The target is an acyl-CoA synthetase from Vibrio, possibly just one domain of it, and the binder is a nanobody.

Target sequence: MNKLSTIFLTSVLSIVSTQALAHPLERLIEKNTTLYTESTESKESAYEEAMSMLTELKASSSIELKQQLDVYAINLVHKSISLDEGTYITAQEYMNEEGELLYKGVLNVAYQYLQLESNR

Starting nanobody: QVQLVESGGGLVQPGGSLRLSCVDSRSFSSKYAQNWYRQAPGKERELVAALISPTFTKYADSVKGRFTISRDNAKNTVYLQMRDLKPEDTAVYYCNLYSPIRREYGPWGQGTQVTVSS

Structure prediction before any mutation:
């Protein structure tokens, strides 16, 4: 007999996905959207501005995110909007009508929310 | 309304040091870029240092290596540590918030005067 042991491998903890867990009457919706900085004269400045925007988004509440990301959601669960992993920054080069090369920072924002299922 | 209050300016000799403080009485400014600006008489206001994120800062070329921006979250205070001060650093220094999403500055305060002279 040896044992009793009991070693529970207790790693029950918490494999918490970064996605929100949905209740039976709620559906998880995942979306992406794009935000742009103002135009800058250098690519470095475009990335710096975009990083500043990302910092502001990460500090924002679900209510603020709804406005900032212009979220259009049917039957939105209150305060369920959150940023997801997968947000990244790029920079876009373009030429204006005067022939100047300019840059915009581009935030590719991943977010998610919960939607209530309709009862009819 | 948000009101940032600058302090810590004064008269100092060339080569000296000062630490400016910017206190946020409403405790919500940490979500925005918190920046230091300066304006010398007859000149345009210019960015001196930016706290873009908790780990990413930017400085004007003229102050790089001499000035350091930092934040103490417990005190809701942003600092500008100025070292090796030069006469051309003489100006009124302002702090302000900037929201790149809204493309807006907060209201400007009175600033704090820094004078570098013998």
């Amino acid at each position: 007999m040896n044992k009793l042991s009991t070693i529970f491998l207790t790693s029950v903890l918490s494999i918490v996905s970064t996605q929100a867990l949905a209740h039976p009457l709620e559906r998880l919706i995942e979306k992406n959207t794009t935000l742009y900085t103002e135009s800058t004269e250098s690519k470095e400045s475009a990335y710096e501005e975009a990083m500043s925007m990302l910092t502001e988004l990460k500090a924002s509440s679900s209510i603020e995110l709804k406005q900032q990301l212009d979220v259009y959601a049917i039957n939105l669960v209150h305060k369920s909007i959150s940023l997801d992993e997968g947000t990244y920054i790029t920079a876009q080069e373009y030429m204006n009508e005067e022939g100047e090369l300019l840059y915009k920072g581009v935030l590719n924002v991943a977010y998610q929310y919960l939607q209530l299922e309709s009862n009819r | 309304q948000v009101q940032l209050v600058e302090s810590g300016g004064g008269l100092v000799q060339p080569g000296g040091s000062l630490r400016l403080s910017c206190v946020d009485s409403r405790s919500f400014s940490s979500k925005y870029a918190q920046n230091w600006y300066r304006q010398a008489p007859g000149k345009e206001r210019e960015l001196v240092a930016a706290l873009i994120s908790p780990t990413f800062t930017k400085y004007a070329d003229s102050v790089k290596g001499r000035f350091t921006i930092s934040r103490d979250n417990a005190k809701n205070t942003v600092y500008l540590q100025m070292r090796d001060l030069k006469p051309e650093d003489t100006a009124v220094y302002y702090c302000n918030l900037y929201s790149p999403i809204r493309r807006e500055y907060g209201p400007w305060g009175q600033g704090t005067q820094v004078t570098v002279s013998s």

The site is mostly helical and rich in glutamate: target Glu44, Glu48, Glu49, Glu56 and Glu64 lie among Met51, Met53, Leu57 and Ala59, with Tyr36 on a strand and Glu38 in a loop. Numbering is sequential along each chain, not by an antibody scheme.

All structures and binding changes here are computed predictions for each variant, not measurements. Each trial mutates the template, meaning the best nanobody so far, and is compared with it.

## Trial 1: Phe56 to Tyr

Binder Phe56, in CDR2, rests against target Glu48 and Met51. With Tyr here, the binder is predicted to bind more avidly, and this variant becomes the template. The ring keeps its packing and gains hydrogen bonds to target Glu44 and Glu48. The added hydroxyl probably helps by giving these carboxylates a donor.

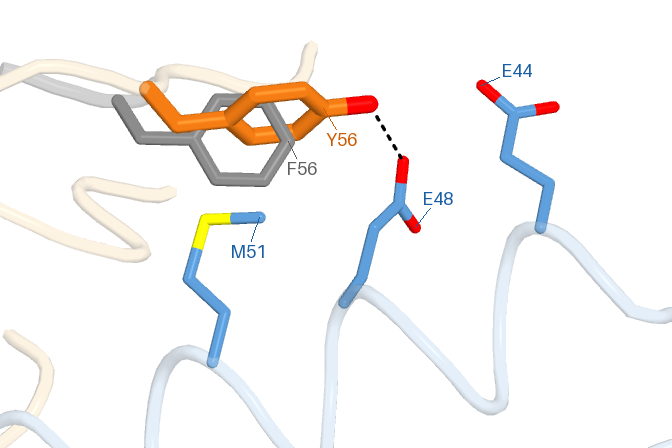
Phe56 to Tyr beside target Glu44, Glu48 and Met51, with the old side chain gray, the new one orange and target residues blue. Each close-up shows one of several predicted models, with close polar atoms joined by dashes; the text follows the consensus of the predictions, so the two can differ.

## Trial 2: Ala33 to Val

Binder Ala33, in CDR1, only grazes target Ser52. With Val in place, predicted binding rises, and the mutation is carried forward. Val33 is just as peripheral, but in CDR3 Ile101 gains a backbone hydrogen bond to target Glu56, while Pro100 leaves target Glu49. The larger side chain may act indirectly, by repositioning that loop.

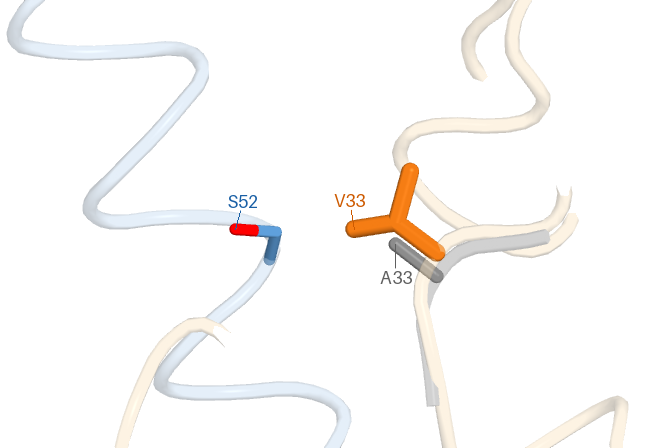
Ala33 to Val, with target Ser52.

## Trial 3: Lys31 to Arg, Pro54 to Glu

Binder Lys31, in CDR1, lies against target Glu56 and Ala59 and forms a salt bridge with Glu64. Pro54, in CDR2, brushes target Thr55. The pair is predicted to reduce affinity and is dropped.

Arg31 keeps the bridge but leaves Glu56, and Glu54 finds no stable partner. Binder Ser53 and Tyr56 lose their packing on target Met51, as does Lys58 on Glu48. A looser CDR2 may be the cost, though this trial cannot separate the mutations.

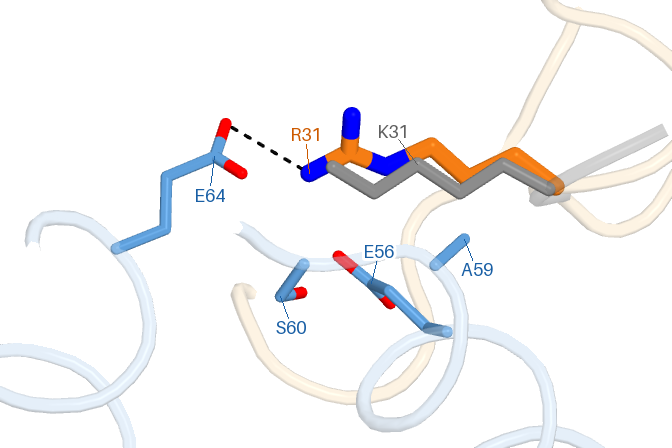
Lys31 to Arg, with target Glu56, Ala59, Ser60 and Glu64.

## Trial 4: Pro54 to Asp, Ile101 to Tyr

Binder Pro54 skims target Thr55. Ile101 nestles among target Met53, Glu56, Leu57 and Gln68, with a backbone hydrogen bond to Glu56. Against the template, computed binding is far weaker, so neither mutation is kept. The variant has no reliable pose. Tyr may be too bulky for the Ile101 niche, but Asp54 could also be responsible.

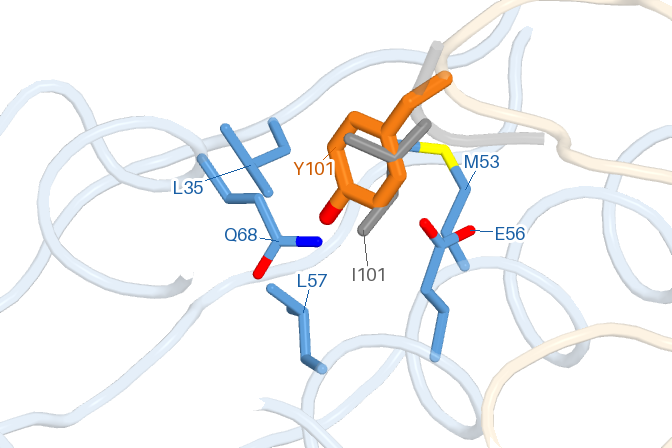
Ile101 to Tyr, with target Leu35, Met53, Glu56, Leu57 and Gln68.

## Trial 5: Lys31 to Arg

Binder Lys31, which touches target Glu56 and Ala59 and pairs with Glu64, now changes alone. With Arg, the binder is expected to bind much as before, and the template stays. Arg31 preserves these contacts and adds a hydrogen bond to the Ala59 backbone. Either long cation seems adequate, so the loss in trial 3 probably involves Glu54 or the combination.

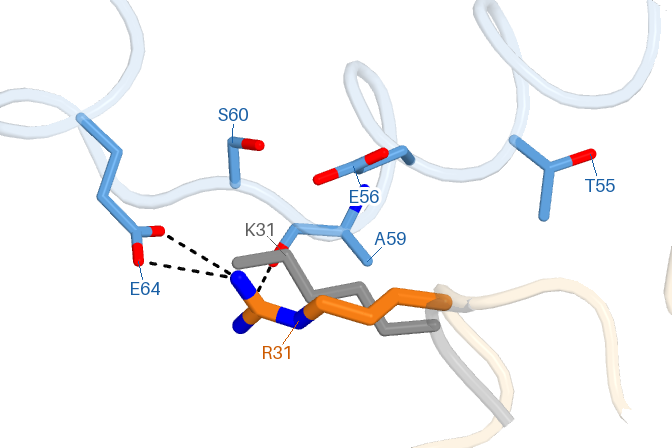
Lys31 to Arg, with target Thr55, Glu56, Ala59, Ser60 and Glu64.

## Trial 6: Pro100 to Val

Binder Pro100 sits against target Ser52 and Met53. With Val in place, predicted binding falls steeply, and Pro stays. Val100 touches the same residues and adds a backbone hydrogen bond to target Glu56. However, binder Ile52 and Lys58 lose their packing on target Glu48, and Ser53 on Met51. Proline's rigidity may hold CDR3 in a shape that lets the rest of the binder settle.

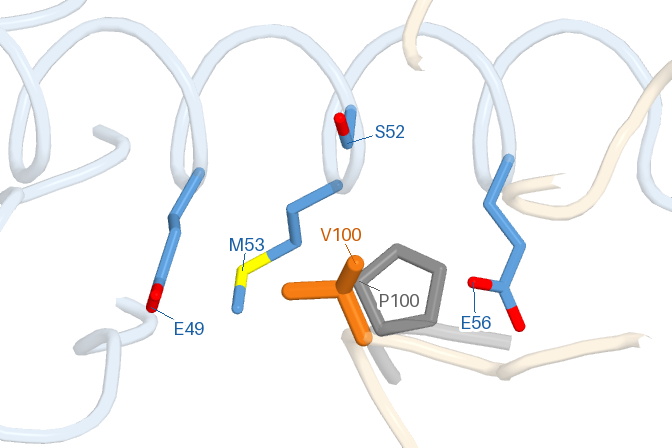
Pro100 to Val, with target Glu49, Ser52, Met53 and Glu56.

## Trial 7: Arg103 to Asn

Binder Arg103, in CDR3, lies along target Glu38, forms a salt bridge with it and hydrogen-bonds to the Tyr36 backbone. The mutation is predicted to cut affinity sharply and is discarded. No dependable pose emerges. Asn is short and neutral, so it cannot form the bridge and probably lacks the reach for the backbone bond.

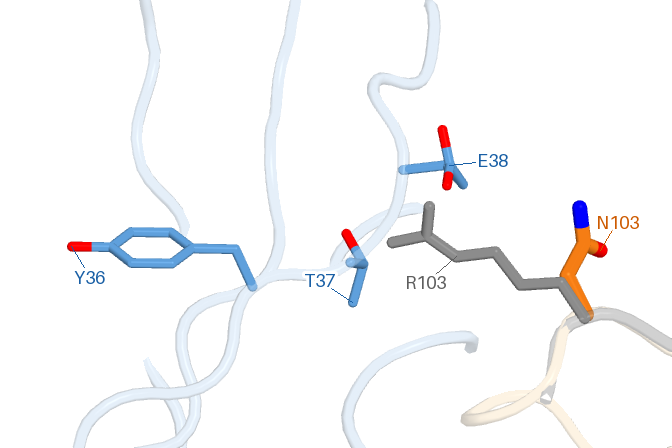
Arg103 to Asn, with target Tyr36, Thr37 and Glu38.

## Trial 8: Lys31 to Arg, Ser53 to Thr

Binder Lys31 contacts target Glu56, Ala59 and Glu64, while Ser53, in CDR2, touches target Met51. Computed binding improves on the template, and both mutations are carried forward.

Arg31 again adds its bond to the Ala59 backbone, and Thr53 stays on Met51. Since Arg31 alone makes no clear difference, the gain likely comes from Thr53 or the pairing. The extra methyl may fit the methionine more snugly or stiffen the loop.

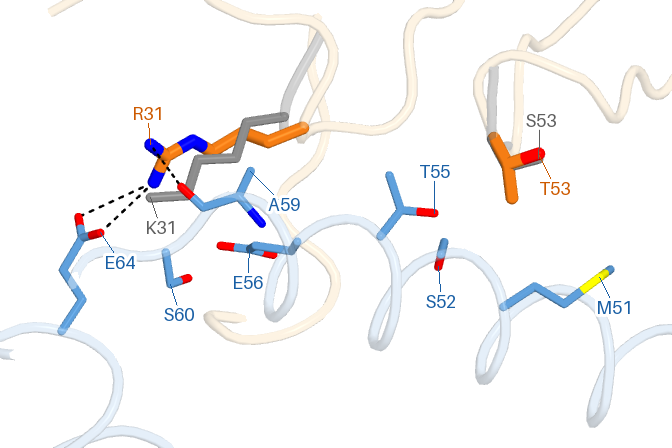
Lys31 to Arg and Ser53 to Thr, with target Met51, Ser52, Thr55, Glu56, Ala59, Ser60 and Glu64.

## Trial 9: Arg31 to Tyr

Binder Arg31 packs against target Glu56 and Ala59, bonds to the Ala59 backbone and pairs with Glu64. With Tyr, the binder is predicted to bind far less avidly, so Arg stays. Only the packing on Ala59 survives. A neutral ring apparently cannot replace a flexible cation beside these glutamates.

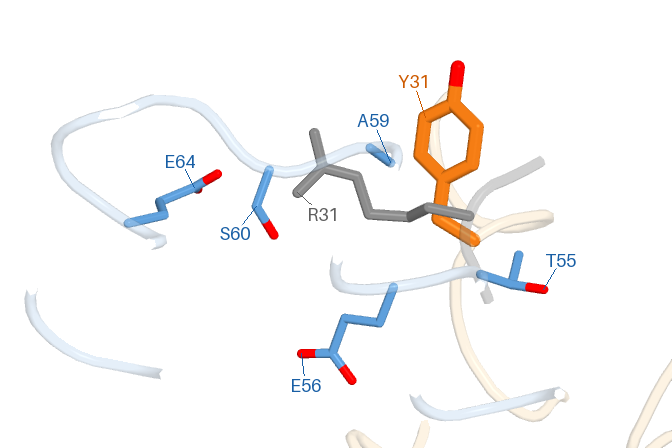
Arg31 to Tyr, with target Thr55, Glu56, Ala59, Ser60 and Glu64.

## Trial 10: Pro54 to Glu

Binder Pro54 makes only glancing contact with target Thr55. With Glu in place, predicted binding stays level, and the template is unchanged.

Glu54 has no lasting contact. Binder Thr53 gains packing and a hydrogen bond with target Glu48, and Ile52 reaches Glu49. Meanwhile, binder Tyr56 loses its Glu48 bond and Met51 packing, and Arg31 leaves target Glu56. These shifts may cancel. Given trial 3, tolerance of Glu54 may depend on the neighboring Thr53.

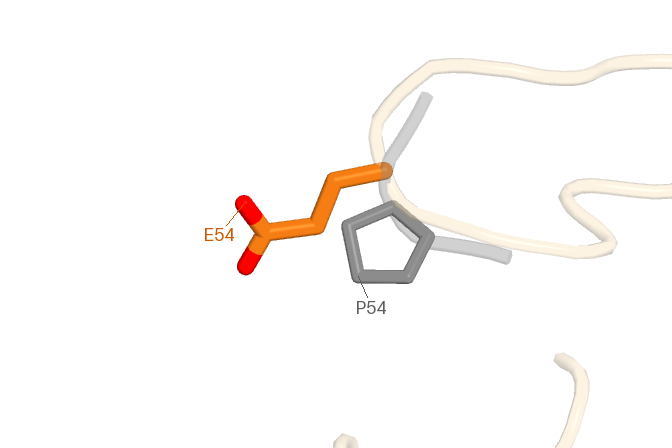
Pro54 to Glu, with the old binder laid onto the new pose and no target residue close enough to draw.

## Trial 11: Ile52 to Arg, Tyr56 to Leu

In CDR2, Ile52 touches target Glu48, while Tyr56 hydrogen-bonds to Glu48 and packs against it and Met51. The pair is predicted to be affinity-neutral and is not adopted. Arg52 forms a salt bridge with target Glu49 and a backbone hydrogen bond to Ser52, while Leu56 retains only the Glu48 packing. The new charge pair may offset what the tyrosine provided.

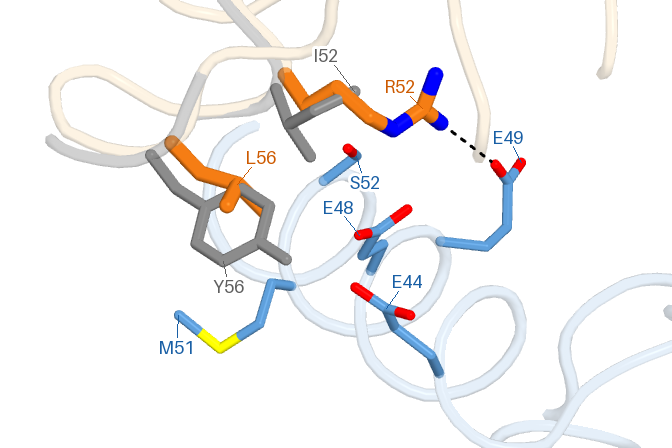
Tyr56 to Leu and Ile52 to Arg, with target Glu44, Glu48, Glu49, Met51 and Ser52.

## Trial 12: Ser30 to Gly, Tyr32 to Lys

In CDR1, Ser30 grazes target Thr55 and Tyr32 leans on target Glu56. Computed binding is far below the template's, and the pair is dropped.

Both positions keep their contacts, but Lys32 forms no salt bridge. Binder Arg31 leaves target Glu56, and CDR2 shifts: Thr53 gains contacts with target Glu48 and Ser52, Ile52 leaves Glu48, and Tyr56 trades its Glu48 bond for one to Ser45. Glycine's flexibility, the missing ring or both may unsettle CDR1.

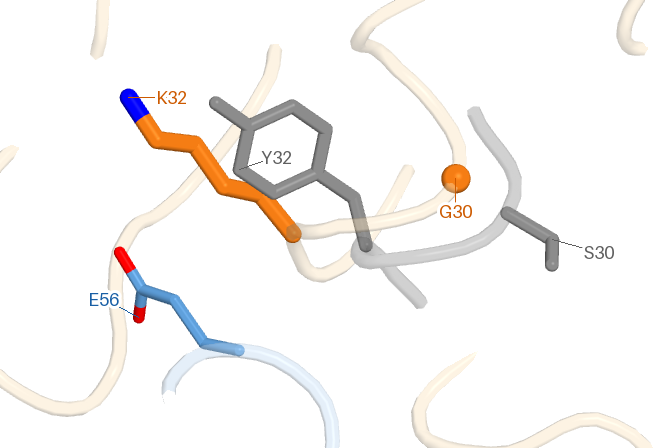
Tyr32 to Lys and Ser30 to Gly, with target Glu56.

## Trial 13: Lys58 to Tyr, Tyr98 to His

Binder Lys58, in CDR2, packs against target Glu48 and forms a salt bridge with it. Tyr98, in CDR3, brushes target Glu49. With these mutations, the binder is expected to bind much less avidly, so the template stands.

Neither new residue holds a contact. Binder Tyr56 leaves target Met51, though Thr53 gains Ser52. The lost salt bridge is the likeliest cause, but His98 may contribute.

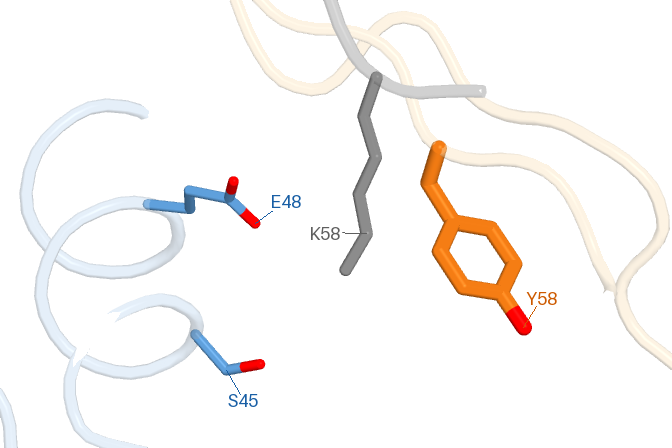
Lys58 to Tyr, with target Ser45 and Glu48.

## Trial 14: Arg31 to Lys, Thr57 to Ala

Binder Arg31 engages target Glu56, Ala59 and Glu64, whereas Thr57, in CDR2, has no regular partner. With Lys and Ala in place, predicted binding holds level, and neither is kept. Lys31 gives up the Ala59 backbone bond but retains the packing and salt bridge, and Ala57 stays clear of the target. As in trial 5, that backbone bond appears dispensable.

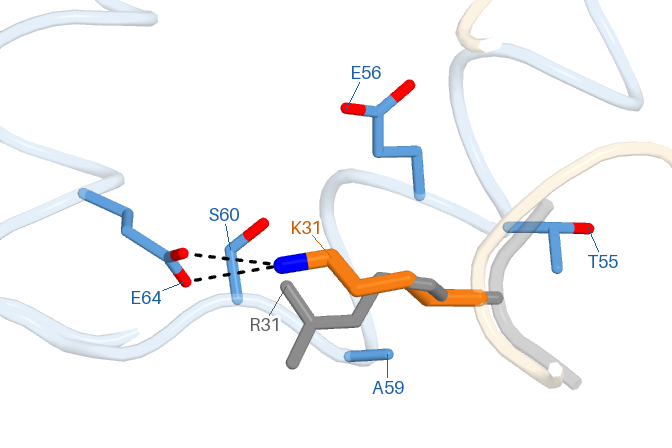
Arg31 to Lys, with target Thr55, Glu56, Ala59, Ser60 and Glu64.

## Trial 15: Arg31 to Ser

Binder Arg31 reaches past target Glu56 and Ala59 to pair with Glu64. The mutation is predicted to reduce affinity greatly and is discarded. Ser31 loses all those contacts and touches only target Thr55. Since small Ser and bulky Tyr both fare poorly while Lys and Arg are comparable, a long, positive side chain is the likely requirement.

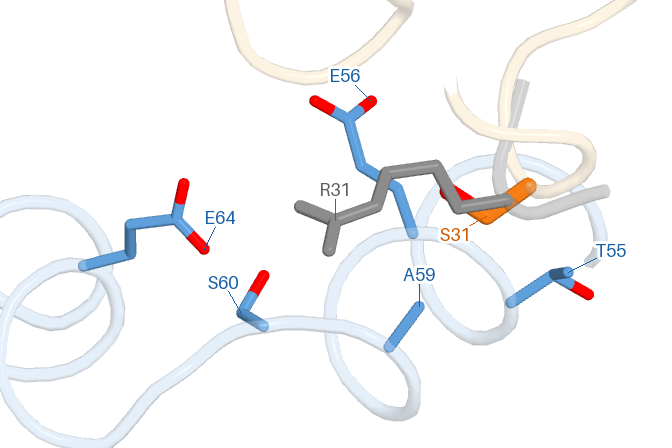
Arg31 to Ser, with target Thr55, Glu56, Ala59, Ser60 and Glu64.

## Trial 16: Ser29 to Asp, Tyr32 to Phe

In CDR1, Ser29 skims target Ala59 and Tyr32 rests on target Glu56. Computed binding roughly matches the template, which stays. Asp29 makes no stable contact, while Phe32 keeps the Glu56 packing, suggesting that the hydroxyl is optional. CDR2 exchanges some contacts with target Glu48 and Met51 for others with Glu44, Glu48 and Glu49, apparently at no net cost.

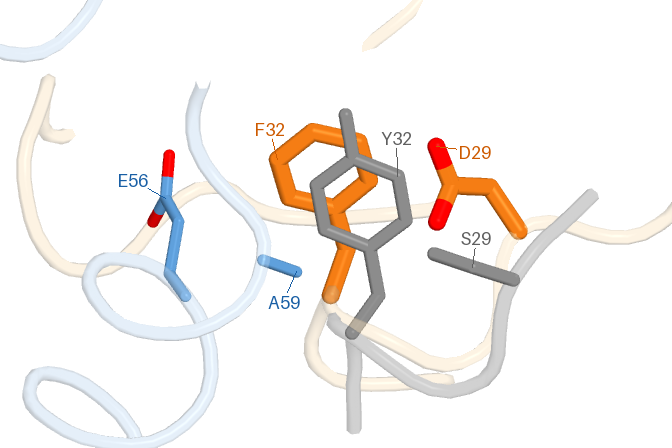
Tyr32 to Phe and Ser29 to Asp, with target Glu56 and Ala59.

## Trial 17: Thr53 to Val, Ser99 to Thr

Binder Thr53 touches target Met51, and Ser99, in CDR3, hydrogen-bonds to target Glu56. With Val and Thr, the binder is predicted to bind far less avidly, and both are dropped. There is no trustworthy pose to inspect. Val53 removes a hydroxyl, and the methyl of Thr99 could crowd the Glu56 bond, but either explanation is conjecture.

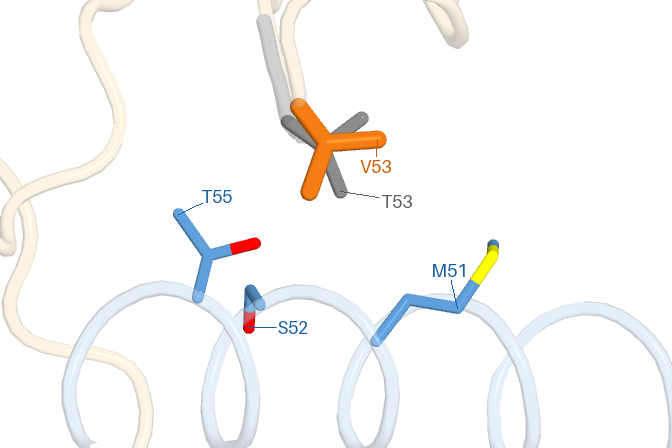
Thr53 to Val, with the variant laid onto the earlier design's pose beside target Met51, Ser52 and Thr55.

## Trial 18: Tyr105 to Asp

Binder Tyr105, in CDR3, has no consistent contact with the target. With Asp in place, predicted binding is essentially unchanged, and the template stays. Asp105 also remains off the interface, which probably explains why an acid is tolerated. CDR2 again swaps contacts around target Glu44, Glu48, Glu49 and Met51, with no evident link to this position.

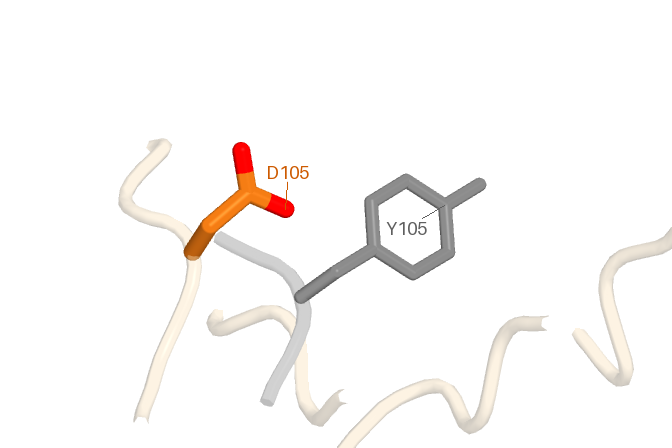
Tyr105 to Asp, with no target residue close enough to draw.

## The resulting design

The best design comes from trial 8 and carries Lys31 to Arg, Ala33 to Val, Ser53 to Thr and Phe56 to Tyr. It is predicted to bind far better than the starting nanobody, with moderate confidence in the modelled interface.

Final nanobody: QVQLVESGGGLVQPGGSLRLSCVDSRSFSSRYVQNWYRQAPGKERELVAALITPTYTKYADSVKGRFTISRDNAKNTVYLQMRDLKPEDTAVYYCNLYSPIRREYGPWGQGTQVTVSS

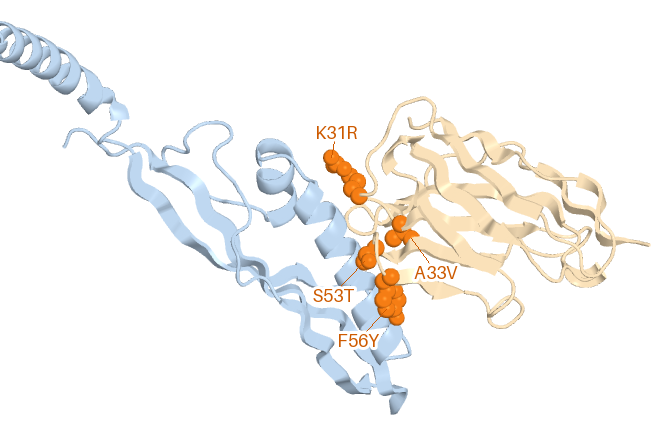
The final complex, with the target pale blue, the binder pale orange and side chains that differ from the start as orange spheres.

## What this target wants

The predictions favor long cations that reach the target's glutamates: Arg or Lys at binder position 31 for Glu64, Arg103 for Glu38 and the Tyr36 backbone, and probably Lys58 for Glu48. Positive charge without a pairing may not suffice, as the Lys32 variant suggests.

In CDR2, they favor Tyr56, combining a hydrogen-bond donor with packing on target Glu48 and Met51, and probably Thr53 against Met51. In CDR1, they favor Val33 and support an aromatic ring at 32 against target Glu56. In CDR3, they favor rigid Pro100 against target Ser52 and Met53. Small, polar Ser99 and hydrophobic Ile101 also look worth keeping, although both are only tested alongside other mutations.

The predictions argue against removing the salt-bridging cations or replacing Pro100, and suggest caution with bulk at 101 or acids at 54. Binder positions 29, 57 and 105 tolerate the changes tried, without a predicted gain.